# Substitutions in a minibinder against archaeal 6-pyruvoyl tetrahydropterin synthase

The target was 6-pyruvoyl tetrahydropterin synthase from Archaea.

Target sequence: MQVKMDGWQAGLRFSAAHFIPSHNKCSRLHGHDYAIMVRIWGDPVDGIVVDYDDITRYVMSIIGVMDHKLLIPIRSDVIKHVCRNGVCEISYNDKKLSVAESDVCLCDTTSSSSEDLSKHISMKLAEKLKDAKNVKGLEIGVQEGPGQGAYSEVIINE

Starting binder: GFIEEVLELIEKVPEYDDEDAEYAARILKMYIEILEDYSEDSPIYQSVKENMEAYVEILKELQ

This is the structural model for those sequences.
């Protein structure tokens, strides 16, 4: 049995700025509205796989730290950063940015691509669901606009 | 080695009562854990180490 949430309609959304240093156009600072597509499967307990309110609360707690932020992946092999005196100095590909520290999210990812964000969010949601023994797996999609996104799957509680 | 030097610098941070030093210490602790996932030859390891060195410099200014 599976349950699904479409983040565009369910309100599982955030806004962020980012760049992808290895790309041509996407290496420029730009932003998206993101929506989280959720699919969770398992064996129902009293007719329910997972309460939708719990999914909403978990996903919003994961994405809330990224909302209205510049995403800086800290496992990057090209992005440099140092934050002091309330300001983050950031550099990549001969570019330099100076951004208020409060406007930066240091993300534990290798990039801020939808692929790496979907992996990151899926693993964090799996941690929140690890004690729900009836849940067998989940899939997170991160869409950068309706109709396009990357999807990552995590198997749990086999 | 480098990790041992960083750990020694972090141990002194509570003595400084300095917000930038506390931030640097948190980032350095997180990076030490991240480095466990990579070999020293990897580009990610070297890039993370370079970012750590910027925060190490902040801590050394307070010694």
């Amino acid at each position: 049995m599976q349950v699904k949430m479409d983040g565009w309609q369910a309100g599982l959304r955030f806004s962020a700025a980012h760049f992808i240093p290895s790309h041509n156009k996407c290496s420029r600072l730009h932003g998206h509205d993101y929506a989280i597509m959720v699919r969770i499967w398992g064996d129902p307990v009293d007719g329910i796989v997972v309460d939708y309110d719990d999914i909403t609360r978990y996903v919003m707690s994961i994405i809330g730290v990224m909302d209205h932020k510049l995403l800086i992946p800290i496992r990057s092999d090209v992005i440099k950063h140092v934050c002091r005196n309330g300001v983050c100095e950031i550099s990549y590909n001969d570019k330099k940015l100076s951004v208020a520290e409060s406007d930066v999210c240091l993300c534990d990812t290798t990039s801020s691509s939808s692929e790496d964000l979907s992996k990151h969010i899926s693993m964090k949601l799996a941690e929140k669901l690890k004690d729900a023994k009836n849940v067998k797996g989940l899939e997170i999609g991160v869409q950068e606009g309706p109709g396009q996104g990357a999807y990552s799957e995590v198997i749990i509680n086999e | 080695g480098f990790i041992e030097e960083v750990l020694e610098l972090i141990e002194k941070v509570p003595e400084y009562d300095d917000e930038d030093a506390e931030y640097a210490a948190r980032i350095l602790k997180m990076y030490i854990e991240i480095l466990e996932d990579y070999s020293e030859d990897s580009p990610i390891y070297q890039s993370v180490k370079e970012n750590m060195e910027a925060y190490v410099e902040i801590l050394k200014e307070l010694q």

All structures and outcomes here were computed from models of the binding interface, and none was measured.

## Step 1: I34V and S47F

Binder I34, in helix 2, rested against target I74 and R75. S47, in helix 3, touched target D77 and hydrogen-bonded to K80 and the S76 backbone. What the pair did, basically, was boost predicted binding, and it became the reference.

V34 kept the same partners, while F47 traded the hydrogen bonds for packing along target S76 to K80. Broader coverage may have helped, though neither substitution was isolated.

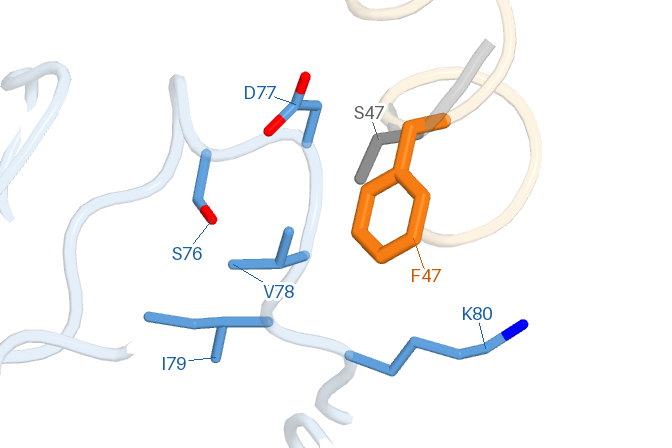
S47F beside target S76 to K80, with the old side chain gray, the new one orange and target residues blue. In every panel, a dashed line is a polar contact in that particular model; the text goes by what most predictions agree on, which may be fewer bonds.

## Step 2: I27Y and Y31Q

In helix 2, I27 touched target L106, while Y31 packed against target I74 and H81 and hydrogen-bonded to the latter. With both substituted, predicted affinity decreased sharply relative to the reference.

Y27 still reached L106, but Q31 made no lasting contact, and binder E50 lost its salt bridge to target K80. Removing the ring at 31 was a plausible cause, as was added bulk at 27.

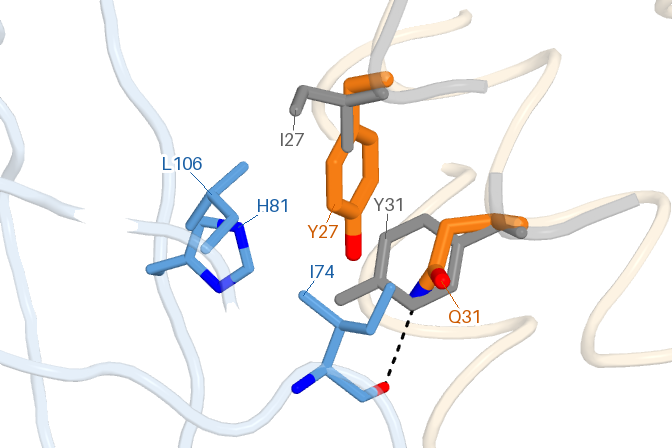
I27Y and Y31Q with target I74, H81 and L106.

## Step 3: Y38H and F47Y

Binder loop residue Y38 only grazed target R75, and F47 lay along target S76 to K80. Predicted affinity with these substitutions worsened greatly.

The binder could not be placed reliably, leaving no contacts to explain why.

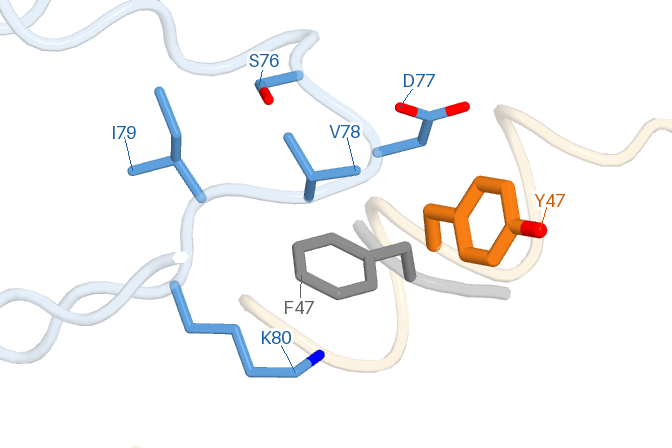
F47Y with target S76 to K80.

## Step 4: V34L and F47L

Binder V34 sat against target I74 and R75, and F47 covered the adjoining stretch. Carrying both leucines, the modelled complex appeared far less stable than the reference.

L34 kept its partners, but L47 missed S76, and binder I44 lost target D77. Leucine may have fitted poorly at either site.

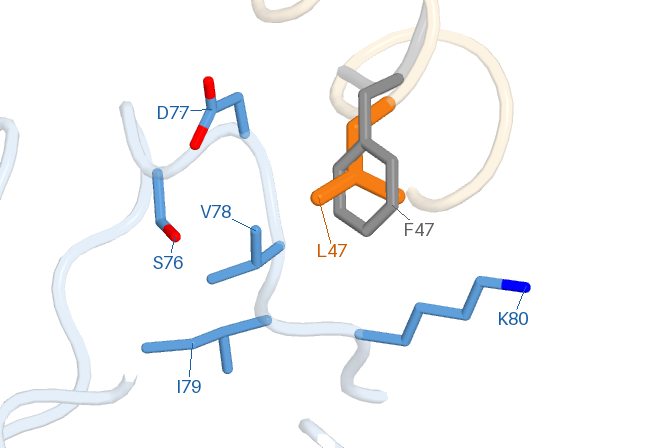
F47L with target S76 to K80.

## Step 5: N51M and I58D

In helix 3, N51 hydrogen-bonded to the backbone of target I79 and H81, and I58 leaned on target R84. Where these substitutions were made, predicted affinity fell steeply.

No trustworthy binding arrangement emerged. Methionine cannot reproduce an amide's hydrogen bonds, and aspartate offers little nonpolar surface, so either could have contributed.

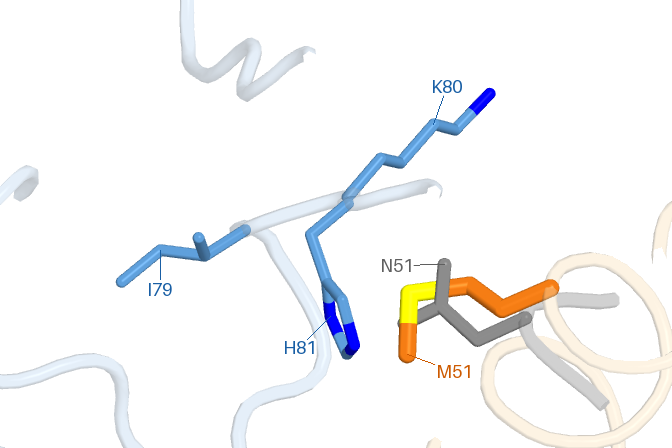
N51M with target I79, K80 and H81.

## Step 6: Y55T and E61K

Binder Y55 lay across target H81, V82 and C83, hydrogen-bonding to H81 and the C83 backbone. E61, further along helix 3, formed a salt bridge with target R84. What the pair did was greatly reduce predicted binding.

The binder's placement became uncertain. Threonine probably could not span the strand, and lysine would put a positive charge near an arginine.

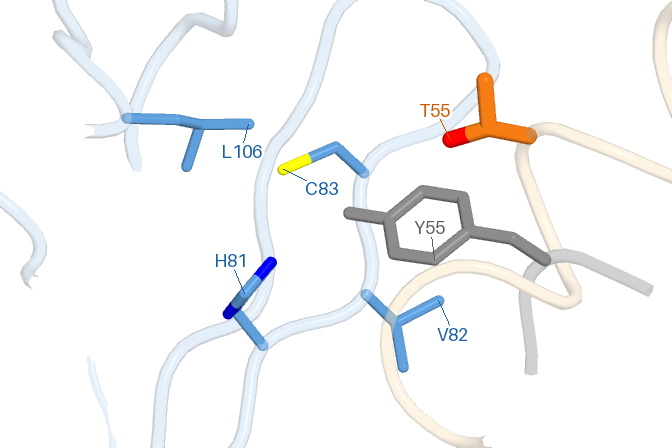
Y55T with target H81, V82, C83 and L106.

## Step 7: V34Q and Y38D

Binder V34 packed against target I74 and R75, with Y38 just brushing R75. This variant's predicted affinity decreased sharply relative to the reference.

There was no dependable model to inspect. Polar glutamine may have been a poor neighbour for I74, but its effect could not be separated from the aspartate's.

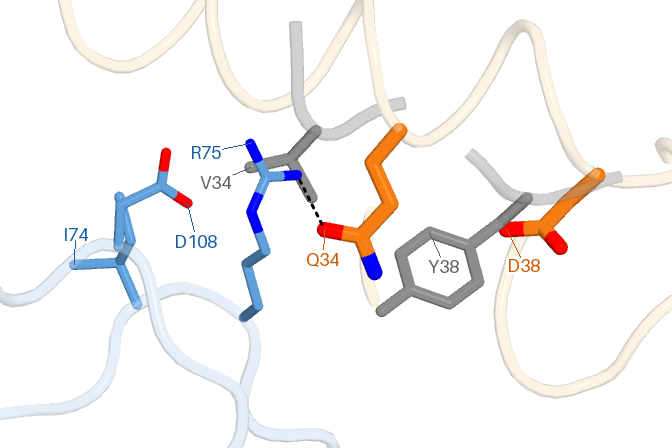
V34Q and Y38D with target I74, R75 and D108.

## Step 8: D20T and I27F

D20, in helix 2, touched target R84 and hydrogen-bonded to the N85 backbone, though it sat near the like-charged E101. I27 contacted target L106. Predicted affinity after both substitutions was much worse.

T20 made no stable contact, while F27 reached C83 as well as L106. Binder Y31, N51 and Y55 all lost interactions, suggesting that the larger ring or the missing aspartate had shifted the interface.

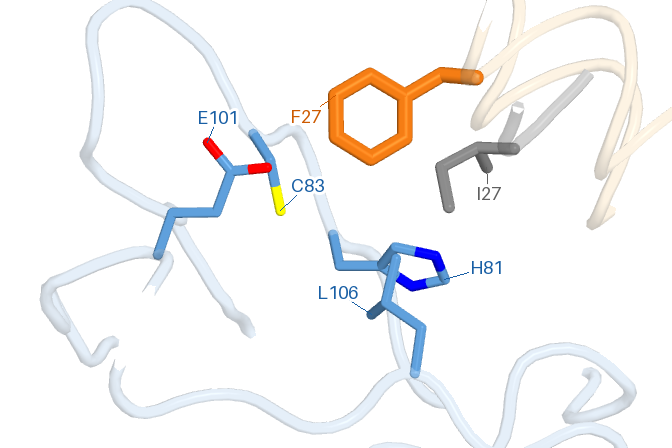
I27F with target H81, C83, E101 and L106.

## Step 9: E61V

Binder E61 was salt-bridged to target R84. Carrying E61V, the modelled complex appeared far less stable than the reference.

V61 had no lasting partner. This single substitution suggested that the charge pair mattered, despite lying near the binder's end.

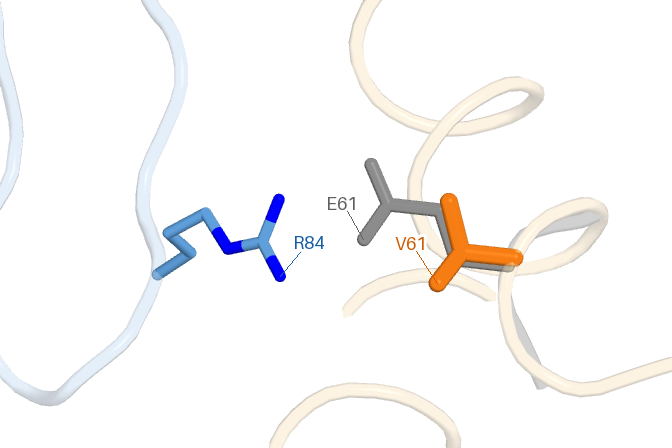
E61V with target R84.

## Step 10: I27V and I44T

Binder I27 touched target L106, and I44, in helix 3, rested on target D77. Where both were substituted, predicted affinity climbed substantially, making this the new reference.

V27 retained L106, which binder M30 now reached too, while T44 only skimmed R75 and D77. Valine may have allowed closer seating, or threonine may have suited its charged surroundings better; the credit could not be divided.

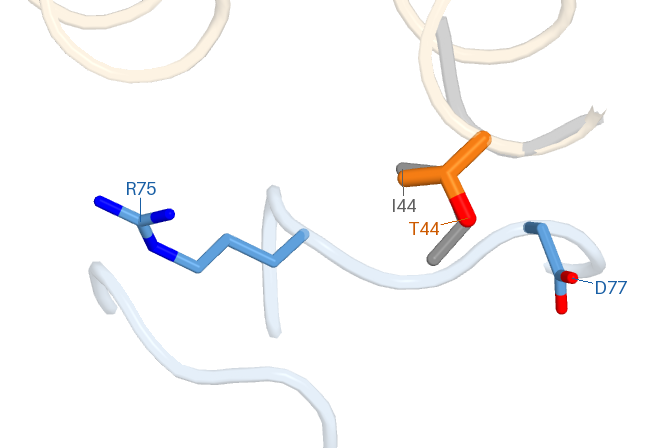
I44T with target R75 and D77.

## Step 11: F47Y

Binder F47 now packed along target D77 to K80. What F47Y alone did was reduce predicted binding by a wide margin.

Y47 kept that packing and added a hydrogen bond to the V78 backbone, and binder Y38 gained one to target R75. The contacts did not explain the loss.

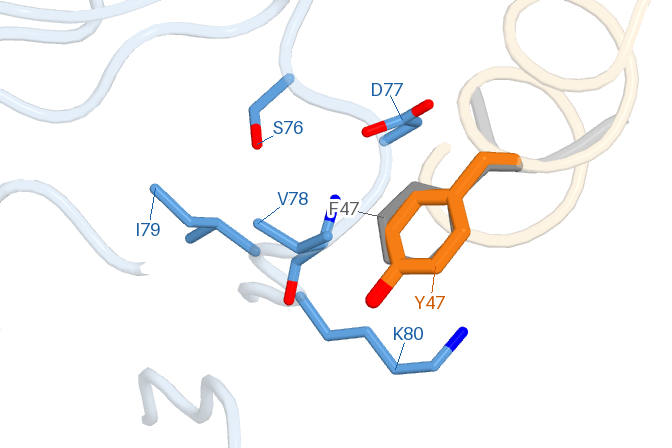
F47Y with target S76 to K80.

## Step 12: Y55E

Binder Y55 provided packing and hydrogen bonds along target H81 to C83. With glutamate there, predicted affinity decreased drastically relative to the reference.

As in step 6, no reliable placement was found. The strand seemed to need the tyrosine's broad ring, its hydroxyl, or both.

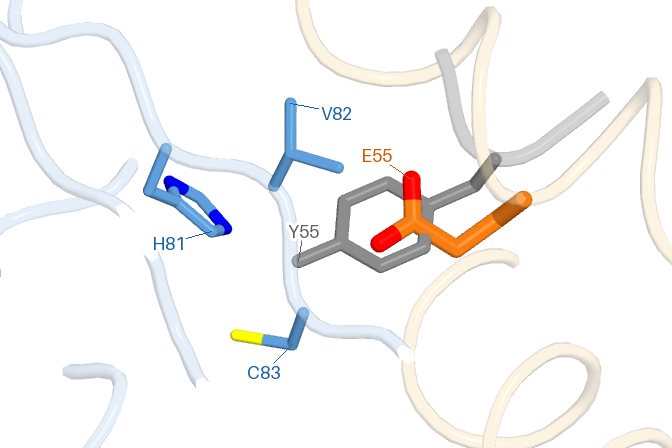
Y55E with target H81, V82 and C83.

## Step 13: F47N

Binder F47 covered target D77 to K80 without hydrogen bonds. Predicted affinity with F47N improved, and this became the reference.

N47 hydrogen-bonded to K80 and the backbone of S76 and I79 while still touching D77 and V78. Binder Y38 and T44 also engaged target R75. A compact amide probably matched this loop's exposed backbone especially well, although the tyrosine result showed that adding a hydrogen bond was not enough.

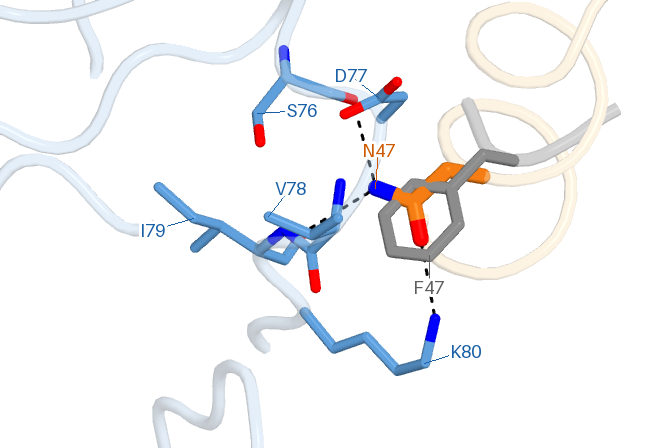
F47N with target S76 to K80.

## Step 14: T44E and N51Q

Binder T44 touched target R75, while N51 packed against target K80 and bonded to the I79 and H81 backbone. Carrying both substitutions, the modelled complex appeared much less stable than the reference.

E44 found no steady partner. Q51 still bonded to H81, but both it and binder N47 lost the I79 backbone. The longer amide may have disturbed this network, though E44 could also have been responsible.

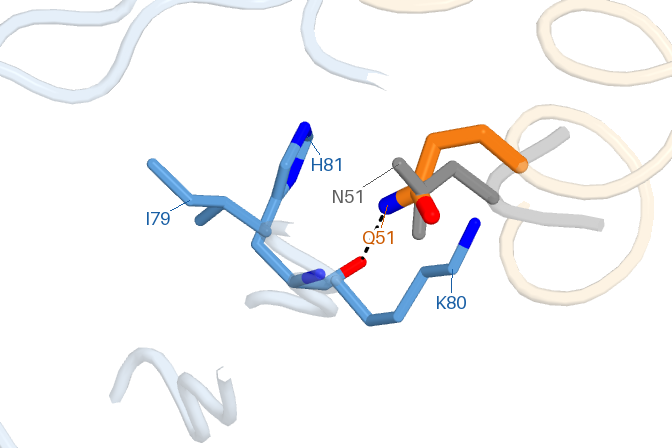
N51Q with target I79, K80 and H81.

## Step 15: L35V and I58V

L35, in helix 2, had no regular target contact, and I58 rested against target R84. Where both became valine, predicted affinity was roughly preserved, and the reference stayed unchanged.

V35 remained off the interface and V58 still reached R84, so the shorter side chain was apparently sufficient.

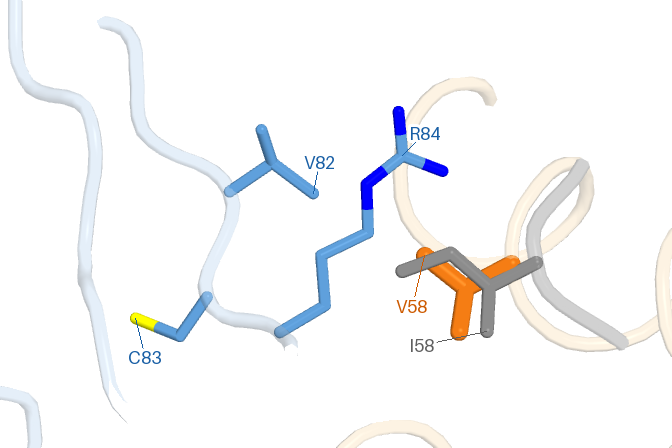
I58V with target V82, C83 and R84.

## Step 16: Y38D

Binder Y38 now hydrogen-bonded to target R75. What Y38D did, basically, was reduce predicted binding.

D38 formed a salt bridge with R75, yet that did not make up for the tyrosine. Binder D37 already paired with this arginine, so a neighbouring acid may have added little.

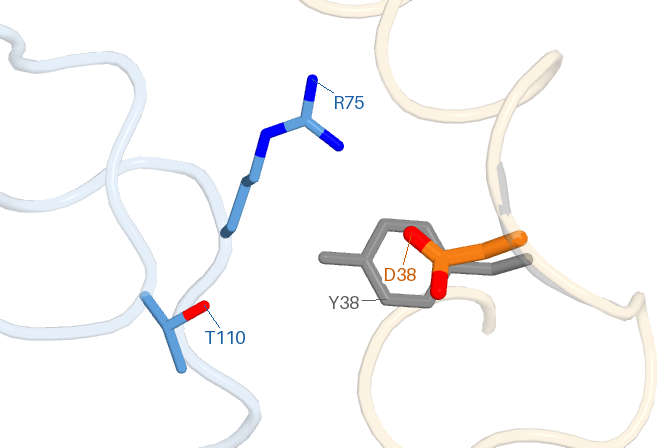
Y38D with target R75 and T110.

## Step 17: E36A

E36, in helix 2, had no persistent target contact. With E36A, predicted affinity about matched the reference, which was retained.

A36 made no steady contact either, consistent with a position outside the interface.

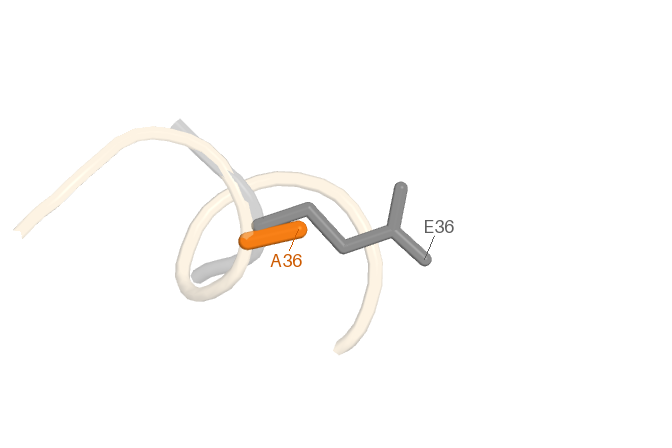
E36A, with no target residue close enough to be drawn.

## What this target wants from a binder

The best design came from step 13. It carried I27V, I34V, I44T and S47N, and was predicted to bind far better than the start.

Final binder: GFIEEVLELIEKVPEYDDEDAEYAARVLKMYIEVLEDYSEDSPTYQNVKENMEAYVEILKELQ

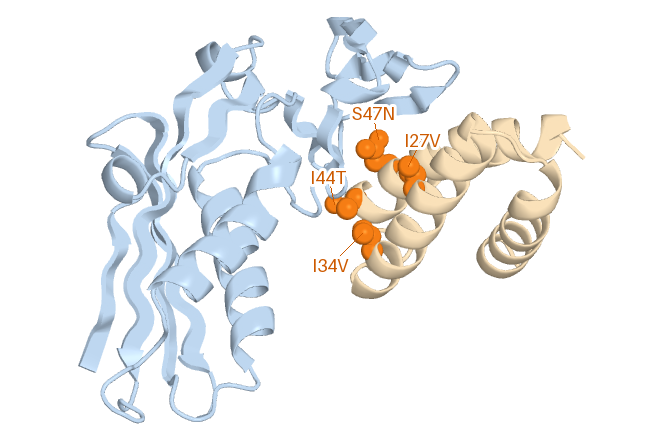
The final complex, with the target pale blue, the binder pale orange and side chains that differ from the start as orange spheres.

Along binder helix 3, the predictions favored short amides at 47 and 51 for the backbone of target S76 to H81, tyrosine at 55 across H81 to C83, and glutamate at 61 opposite R84. Isoleucine or valine served at 58. Binder E50 also paired with target K80, but was never varied.

On helix 2, the favored design had valines at 27 and 34 against target L106 and I74, Y31 against H81, and D20 beside R84 and N85. Binder D37, Y38 and T44 surrounded target R75. Support for positions 20, 27, 31, 34, 44 and 51 came only from paired substitutions, so their individual preferences remained tentative. Positions 35 and 36 tolerated smaller residues.

The predictions argued against replacing Y55, removing the acid at 61, or placing tyrosine at 47 or aspartate at 38. Less directly, they disfavored aromatics at 27 and longer side chains at 51. An extra hydrogen bond or salt bridge did not by itself ensure better predicted binding.